Student: The target is a DUF1353 domain-containing protein from Gammaproteobacteria. What is its binding site like?

Target sequence: MPDGDAEVVAEAAADYGRFVGLPAKIALDENGRSAELLEPIGYVATSGVEWPVPAGAWLDGASIPKAFWSVIGGPFEGKYREPSIVHDHYCIVKTQPWRDTHRMFHAAMLCRGVSGFKARVMYYAVYRFGPRWGVPGDIAEAAPAQAAEVADDANADSILRDVEAIRDGALSLHDIEQLADRSADSPAG

Starting minibinder: MLKLIRFLLQLDPGDSFDTFVANLSVVLDPKKMSDKQYENSKKLFGLIFGDAELFEKIYDRMKSQ

Co-folded model of the target and the binder:
């Protein structure tokens, strides 16, 4: 088989894996910053790799803010909900490799019908700025969201350039990783 | 900017103006934003939605609150 990232076509698009246990049932805590998963859900990748999330799992409230829940109760919301629950869980428990976790997030979003462009931009964001684990200092060195806010112009220009490249091209996840890695080495451009 | 990307990617061009205002109000605070942060946010919005003028209208609404 060719490299799995070489081309995503309509037949492969119809089989981005599957979710189990939908719809997700969550309870927000008293301040609305965290949520608890009330019943288990899971994502099963096309490779067959399973990503179960048990009942009682805690969710990062920053990823699913209270105002967002109240606004997006309509028919155009929720495509990111279950992918975000699974992704956030595995970023917390860290029982799978970090790169596989972020790649899973991309596939799970496609499975829920997120557009290819939006899924690739979200992947770029978590790959470049999201948590990484399994090496010393990963989280501290790979927690760049606060650093990006402090060094806004240094990261902002490369982010805007990279998002434009993702918009204008049909980039594979490998292409996006290379783009992100180059920008991390030279954030000003 | 990562938090802004996440919020913008959850919106669609057909969403209501009030939906855009509500979502951006969670992640942007006009009282604390520099001119550079404004321009970067506007550019990102334009890349994702193709309509930088809509961002200006949203931001103006946010400032009026």
């Amino acid at each position: 088989m060719p490299d799995g990232d070489a081309e995503v076509v309509a037949e492969a698009a119809a089989d981005y894996g599957r979710f189990v246990g939908l719809p997700a049932k969550i309870a927000l805590d008293e301040n609305g910053r965290s949520a608890e998963l009330l019943e288990p859900i899971g994502y099963v990748a096309t490779s067959g790799v399973e990503w179960p999330v048990p009942a009682g799992a805690w969710l990062d409230g920053a990823s699913i803010p209270k105002a967002f829940w109240s606004v997006i109760g309509g028919p155009f919301e929720g495509k990111y909900r279950e992918p975000s629950i699974v992704h956030d869980h595995y970023c917390i428990v860290k029982t799978q490799p970090w790169r596989d976790t972020h790649r899973m997030f991309h596939a799970a979003m496609l499975c829920r019908g997120v557009s290819g462009f939006k899924a690739r931009v979200m992947y770029y964001a978590v790959y470049r700025f999201g948590p990484r684990w399994g090496v010393p200092g990963d989280i501290a060195e790979a927690a760049p969201a606060q650093a990006a806010e402090v060094a806004d112009d240094a990261n902002a220009d490369s982010i805007l350039r990279d998002v434009e490249a993702i918009r204008d091209g049909a980039l594979s996840l490998h292409d996006i990783e290379q783009l992100a890695d180059r920008s991390a080495d030279s954030p000003a451009g | 900017m990562l938090k802004l990307i996440r919020f913008l990617l959850q919106l669609d061009p057909g969403d209501s103006f009030d939906t855009f205002v509500a979502n951006l109000s969670v992640v942007l605070d006009p009282k604390k934003m520099s001119d550079k942060q404004y321009e970067n946010s506007k550019k990102l919005f334009g890349l994702i939605f193709g309509d930088a003028e809509l961002f200006e209208k949203i931001y103006d609404r946010m400032k009026s609150q």

Tutor: It is mostly helical, with aromatic and aliphatic side chains among charged ones. Every structure and outcome here is a computational prediction, and none comes from an assay.

Student: Does binding survive M1Y/L47V intact?

Tutor: No, it is predicted to weaken. In the starting design, our template, binder Met1 rests on target Ala156 and Ile159, and binder Leu47, in helix 3, on target Leu160, Val163 and Glu164. The variant cannot be placed reliably, and this round cannot separate the two changes.

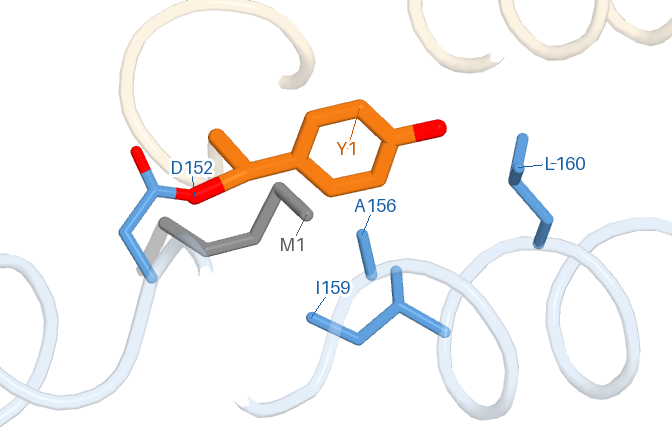
M1Y near target Ala156 and Ile159, with the old side chain gray, the new one orange and target residues blue. Dashes in these pictures mark polar contacts in a single prediction; some don't hold up in repeat predictions, and the text doesn't count them.

Student: Would you expect K36R to loosen the binder's hold?

Tutor: No, the predicted hold is about the same. In helix 3, Lys36 touches target Asp153 and forms a salt bridge with Asp157. Arginine pairs with Asp153 instead as the pose shifts, apparently an even trade. The template stays.

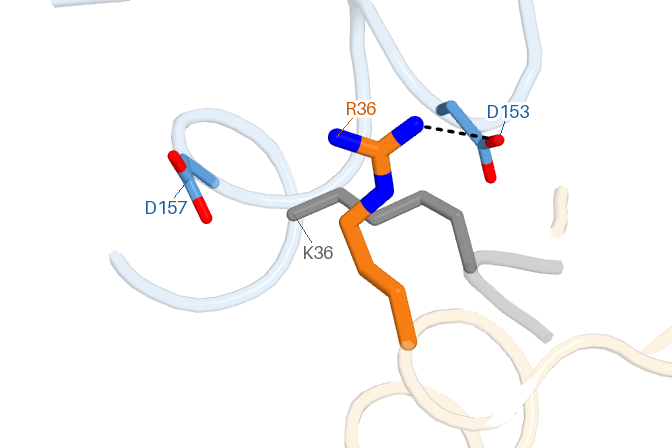
K36R with target Asp153 and Asp157.

Student: Should I expect L47Q to boost binding?

Tutor: No, expect a decline. With glutamine there is no trustworthy pose to inspect, but a polar amide probably replaces leucine poorly against the target's nonpolar Leu160 and Val163.

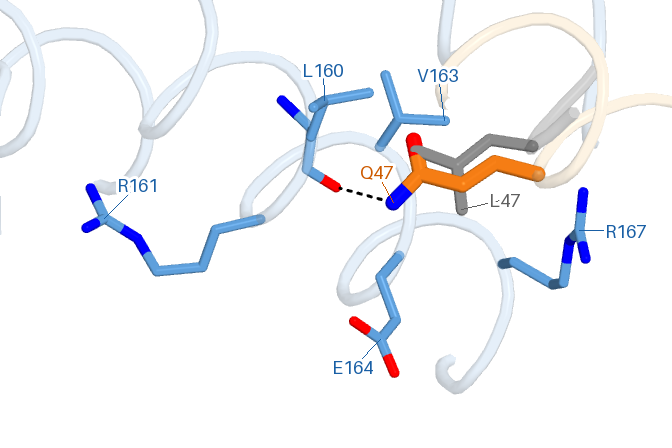
L47Q with target Leu160, Val163 and Glu164.

Student: Compared with the template, does N23A improve binding?

Tutor: Yes, predicted binding improves, and N23A joins the template. Asn23, in helix 2, only grazes target Val71, whereas alanine sits against target Phe68. Binder Phe7 also reaches that ring, though binder Arg6 leaves target Met122. A small, helix-friendly methyl group may suit this aromatic surface better than an amide.

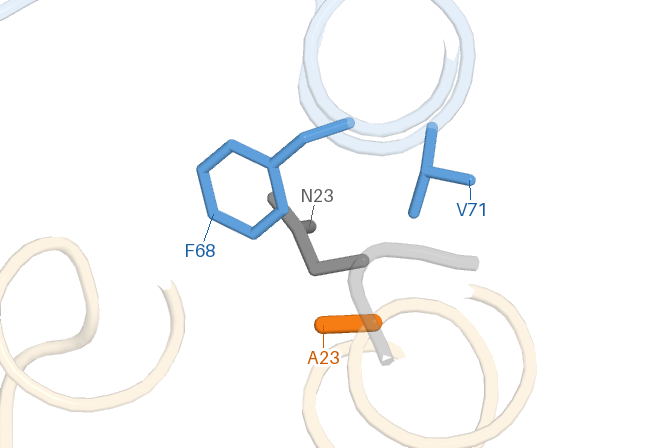
N23A with target Phe68 and Val71.

Student: Does L44F hurt binding?

Tutor: Yes, it is predicted to hurt, so Leu44 stays in helix 3. Leucine contacts target Leu160, and phenylalanine adds Val163. However, binder Met1 loses target Leu160 and binder Val26 loses target Ala67, suggesting that the bulkier ring disturbs the fit elsewhere.

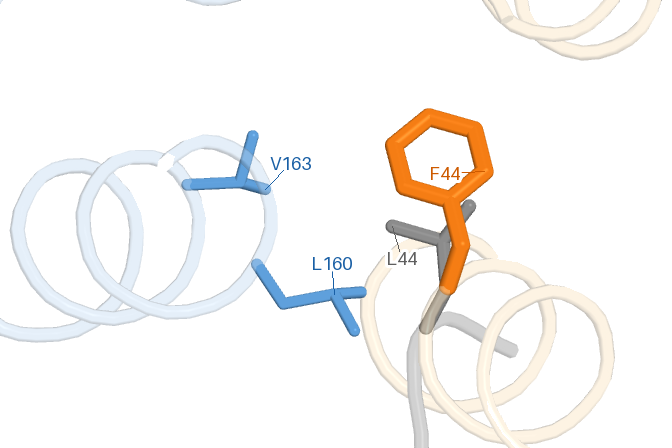
L44F with target Leu160 and Val163.

Student: Is binding diminished in the V26E variant?

Tutor: No, it is enhanced in the prediction, and V26E is carried forward. Val26, in helix 2, touches target Ala67. Glutamate lies along target Pro65 and Lys66 and hydrogen-bonds to the backbone of Lys66 and Ala67. A carboxylate can accept bonds from backbone amides, which plausibly explains the gain. Binder Gln10 also gains a bond to the backbone of target Ser63.

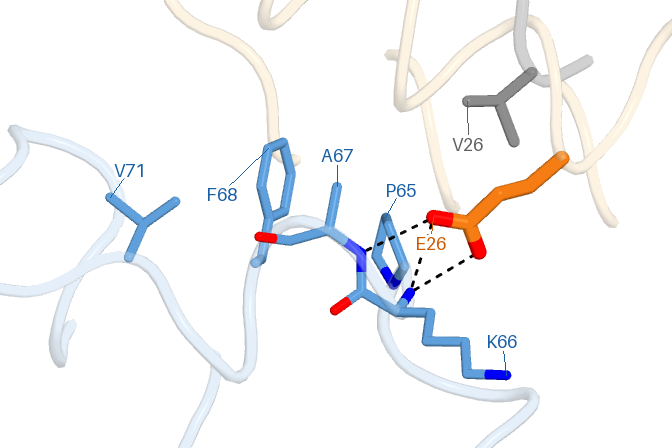
V26E with target Pro65, Lys66 and Ala67.

Student: Does binding survive E26Y intact?

Tutor: No, predicted binding weakens sharply, so Glu26 stays. Tyrosine gives up the backbone bonds and leans on target Phe68 and Trp69. The pose shifts, and binder Gln10 loses its bond to target Ser63. Aromatic contact seems a poor substitute for that polar anchoring.

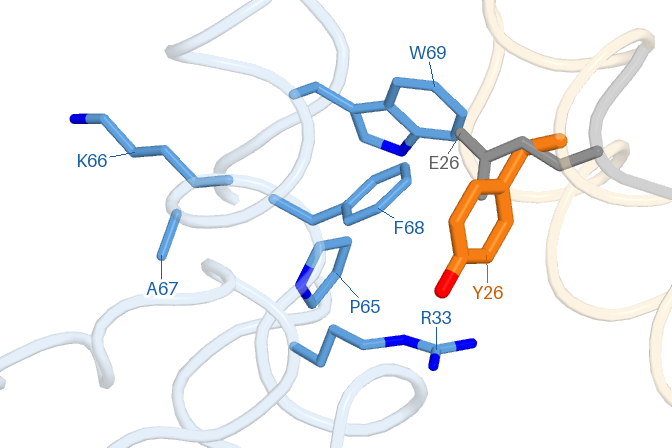
E26Y with target Lys66, Ala67, Phe68 and Trp69.

Student: Would you expect Q10A to loosen the hold?

Tutor: No, the modelled hold is essentially unchanged, and the template keeps Gln10. Besides bonding to target Ser63, this helix 1 residue contacts target Phe68 and Tyr80. Alanine nestles against target Pro65 and Phe68, while binder Leu9 gains packing with target Tyr80, perhaps offsetting the lost bond.

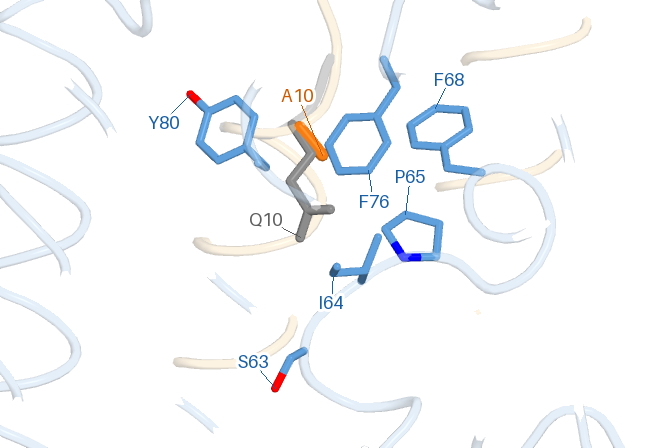
Q10A with target Ser63, Pro65, Phe68 and Tyr80.

Student: Should I expect Q10S to boost binding?

Tutor: No, expect a steep decline. Of glutamine's partners, serine keeps only target Phe68. Binder Phe7, Thr19 and Glu26 also lose contact with target Ile64, Phe68 and Pro65, respectively. Serine may be too short to bond like glutamine and too polar to pack like alanine.

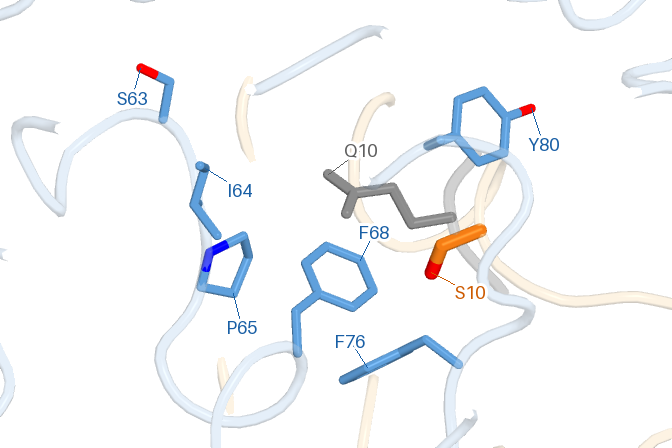
Q10S with target Ser63, Ile64, Phe68 and Tyr80.

Student: Against the template, does the I5V version bind better?

Tutor: No, computed binding declines. In helix 1, Ile5 only brushes target Val121, Ala125 and Ile159, and valine brushes just Val121 and Ile159. Those faint contacts explain little. The cost may be indirect, since binder Arg6 loses target Met122 and binder Gln10 loses target Ser63 and Phe68.

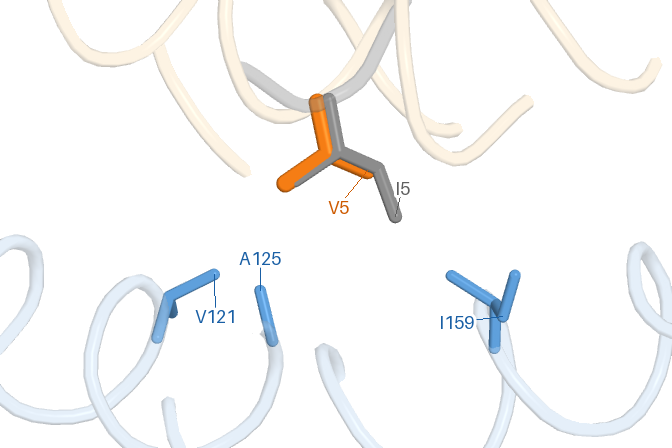
I5V with target Val121, Ala125 and Ile159.

Student: Does Q10G hurt binding?

Tutor: Yes, it hurts predicted binding. Glycine retains only a glancing contact with target Tyr80, the pose moves, and binder Phe7 leaves target Ile64 and Pro65. Lost packing and a more flexible helix are plausible causes, though the contacts don't explain why serine fares worse still.

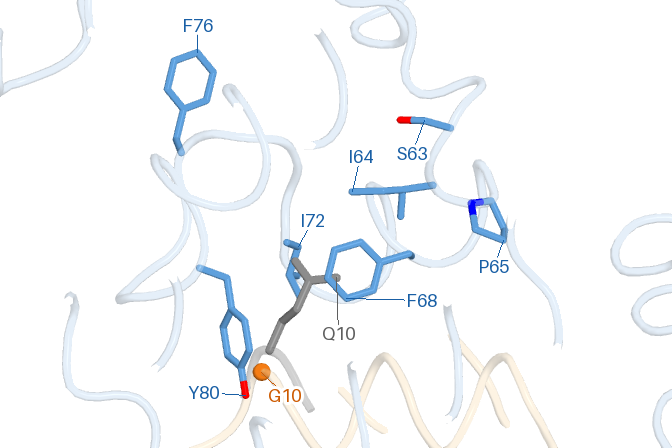
Q10G with target Ile64, Pro65, Phe68 and Tyr80.

Student: Is binding diminished with L47H?

Tutor: Yes, greatly diminished in the prediction. Histidine keeps target Glu164 and adds a hydrogen bond to Arg167, but gives up Leu160 and Val163. As with glutamine, the likely lesson is that this position needs leucine's hydrophobic packing. The template stands.

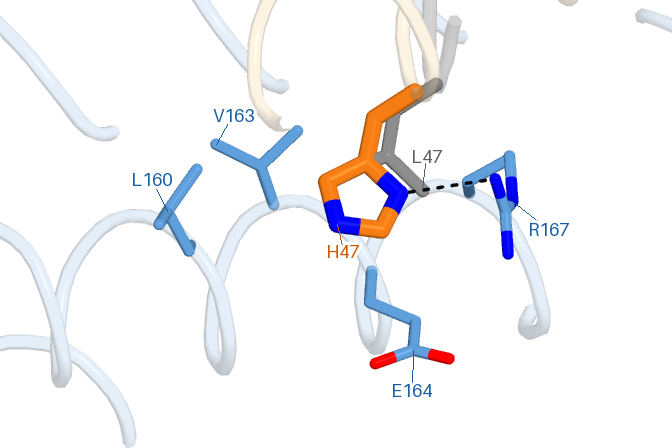
L47H with target Leu160, Val163, Glu164 and Arg167.

Student: Does binding survive L9V/N40F intact?

Tutor: Yes, and it is predicted to improve, so both enter the template. In helix 1, Val9 keeps leucine's contacts with target Lys118, Val121 and Met122 and its backbone hydrogen bond to Tyr80, adding packing against Tyr80 and a backbone bond to Lys118. In helix 3, Phe40 covers target Ala156 and Leu160, as asparagine does, and also reaches Ile159. A compact valine may seat more snugly, and a ring may suit that greasy patch, but neither change can be credited alone.

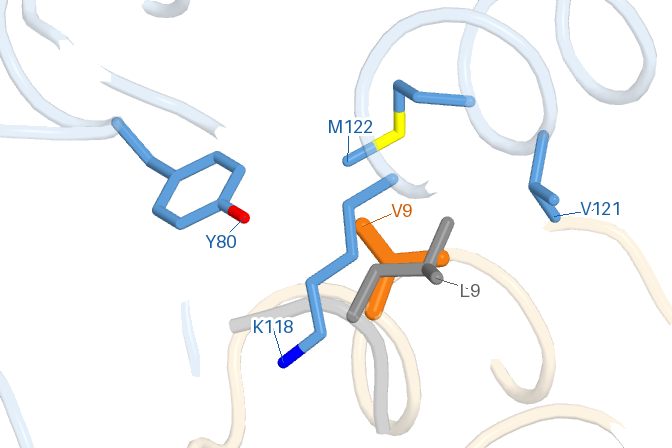
L9V with target Tyr80, Lys118, Val121 and Met122.

Student: Would you expect I48M to loosen the hold?

Tutor: No, the expected hold is much the same. Ile48, in helix 3, scarcely reaches target Phe117, while the longer methionine settles against Phe117 and Val121. The added contact brings no evident benefit, so Ile48 stays.

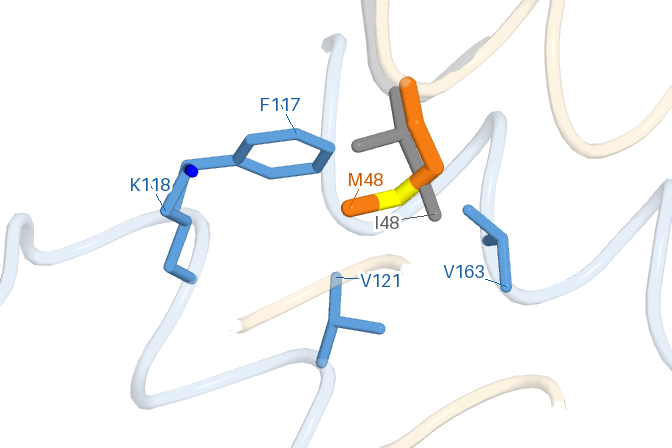
I48M with target Phe117 and Val121.

Student: Should I expect L2S to boost binding?

Tutor: No, expect no real change. Leu2, in helix 1, contacts target Ala125, Val126 and Phe129, and serine keeps only Phe129. Neighbours may compensate, as binder Arg6 picks up target Val126 and binder Ile5 meets target Ile159, although Arg6 loses its bond to target Ser84. Leu2 stays.

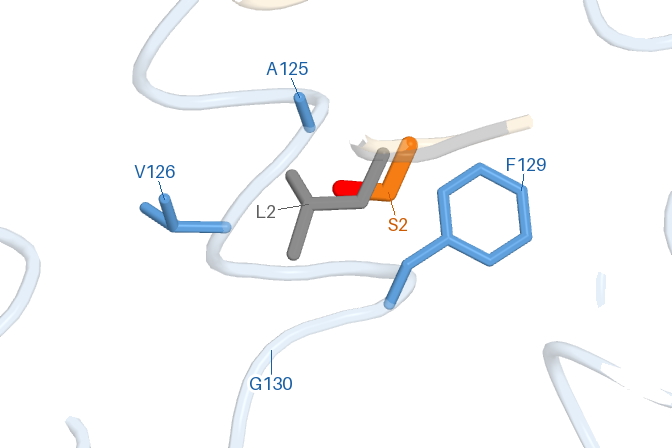
L2S with target Ala125, Val126 and Phe129.

Student: Which design ranks highest overall?

Tutor: The one carrying L9V/N23A/V26E/N40F, which is predicted to bind far better than the start.

Its sequence: MLKLIRFLVQLDPGDSFDTFVAALSEVLDPKKMSDKQYEFSKKLFGLIFGDAELFEKIYDRMKSQ

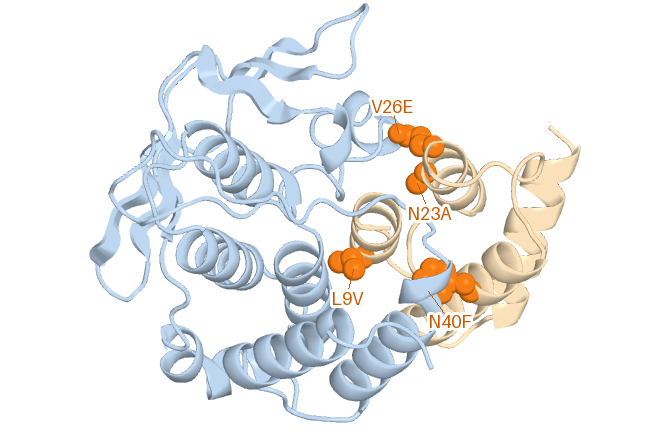
The whole final complex, with the target pale blue, the binder pale orange and the L9V/N23A/V26E/N40F side chains as orange spheres.

Student: What does this target want from a binder?

Tutor: The predictions favor well-fitted nonpolar packing supported by hydrogen bonds involving the backbone. On binder helix 2, that means a small Ala23 near target Pro65 and Phe68, and Glu26 bonding to the backbone of target Lys66. On helix 1, binder Val9 lies among target Tyr80, Lys118, Val121 and Met122, with glutamine or alanine at position 10. On helix 3, binder Phe40, Leu44 and Leu47 cover the hydrophobic patch around target Leu160, though Val9 and Phe40 are supported only as a pair.

Binder positions 2, 36 and 48 tolerate the changes tried. The predictions disfavor polar replacements at 47, aromatic rings at 26 or 44, serine or glycine at 10, and shortening Ile5 to valine.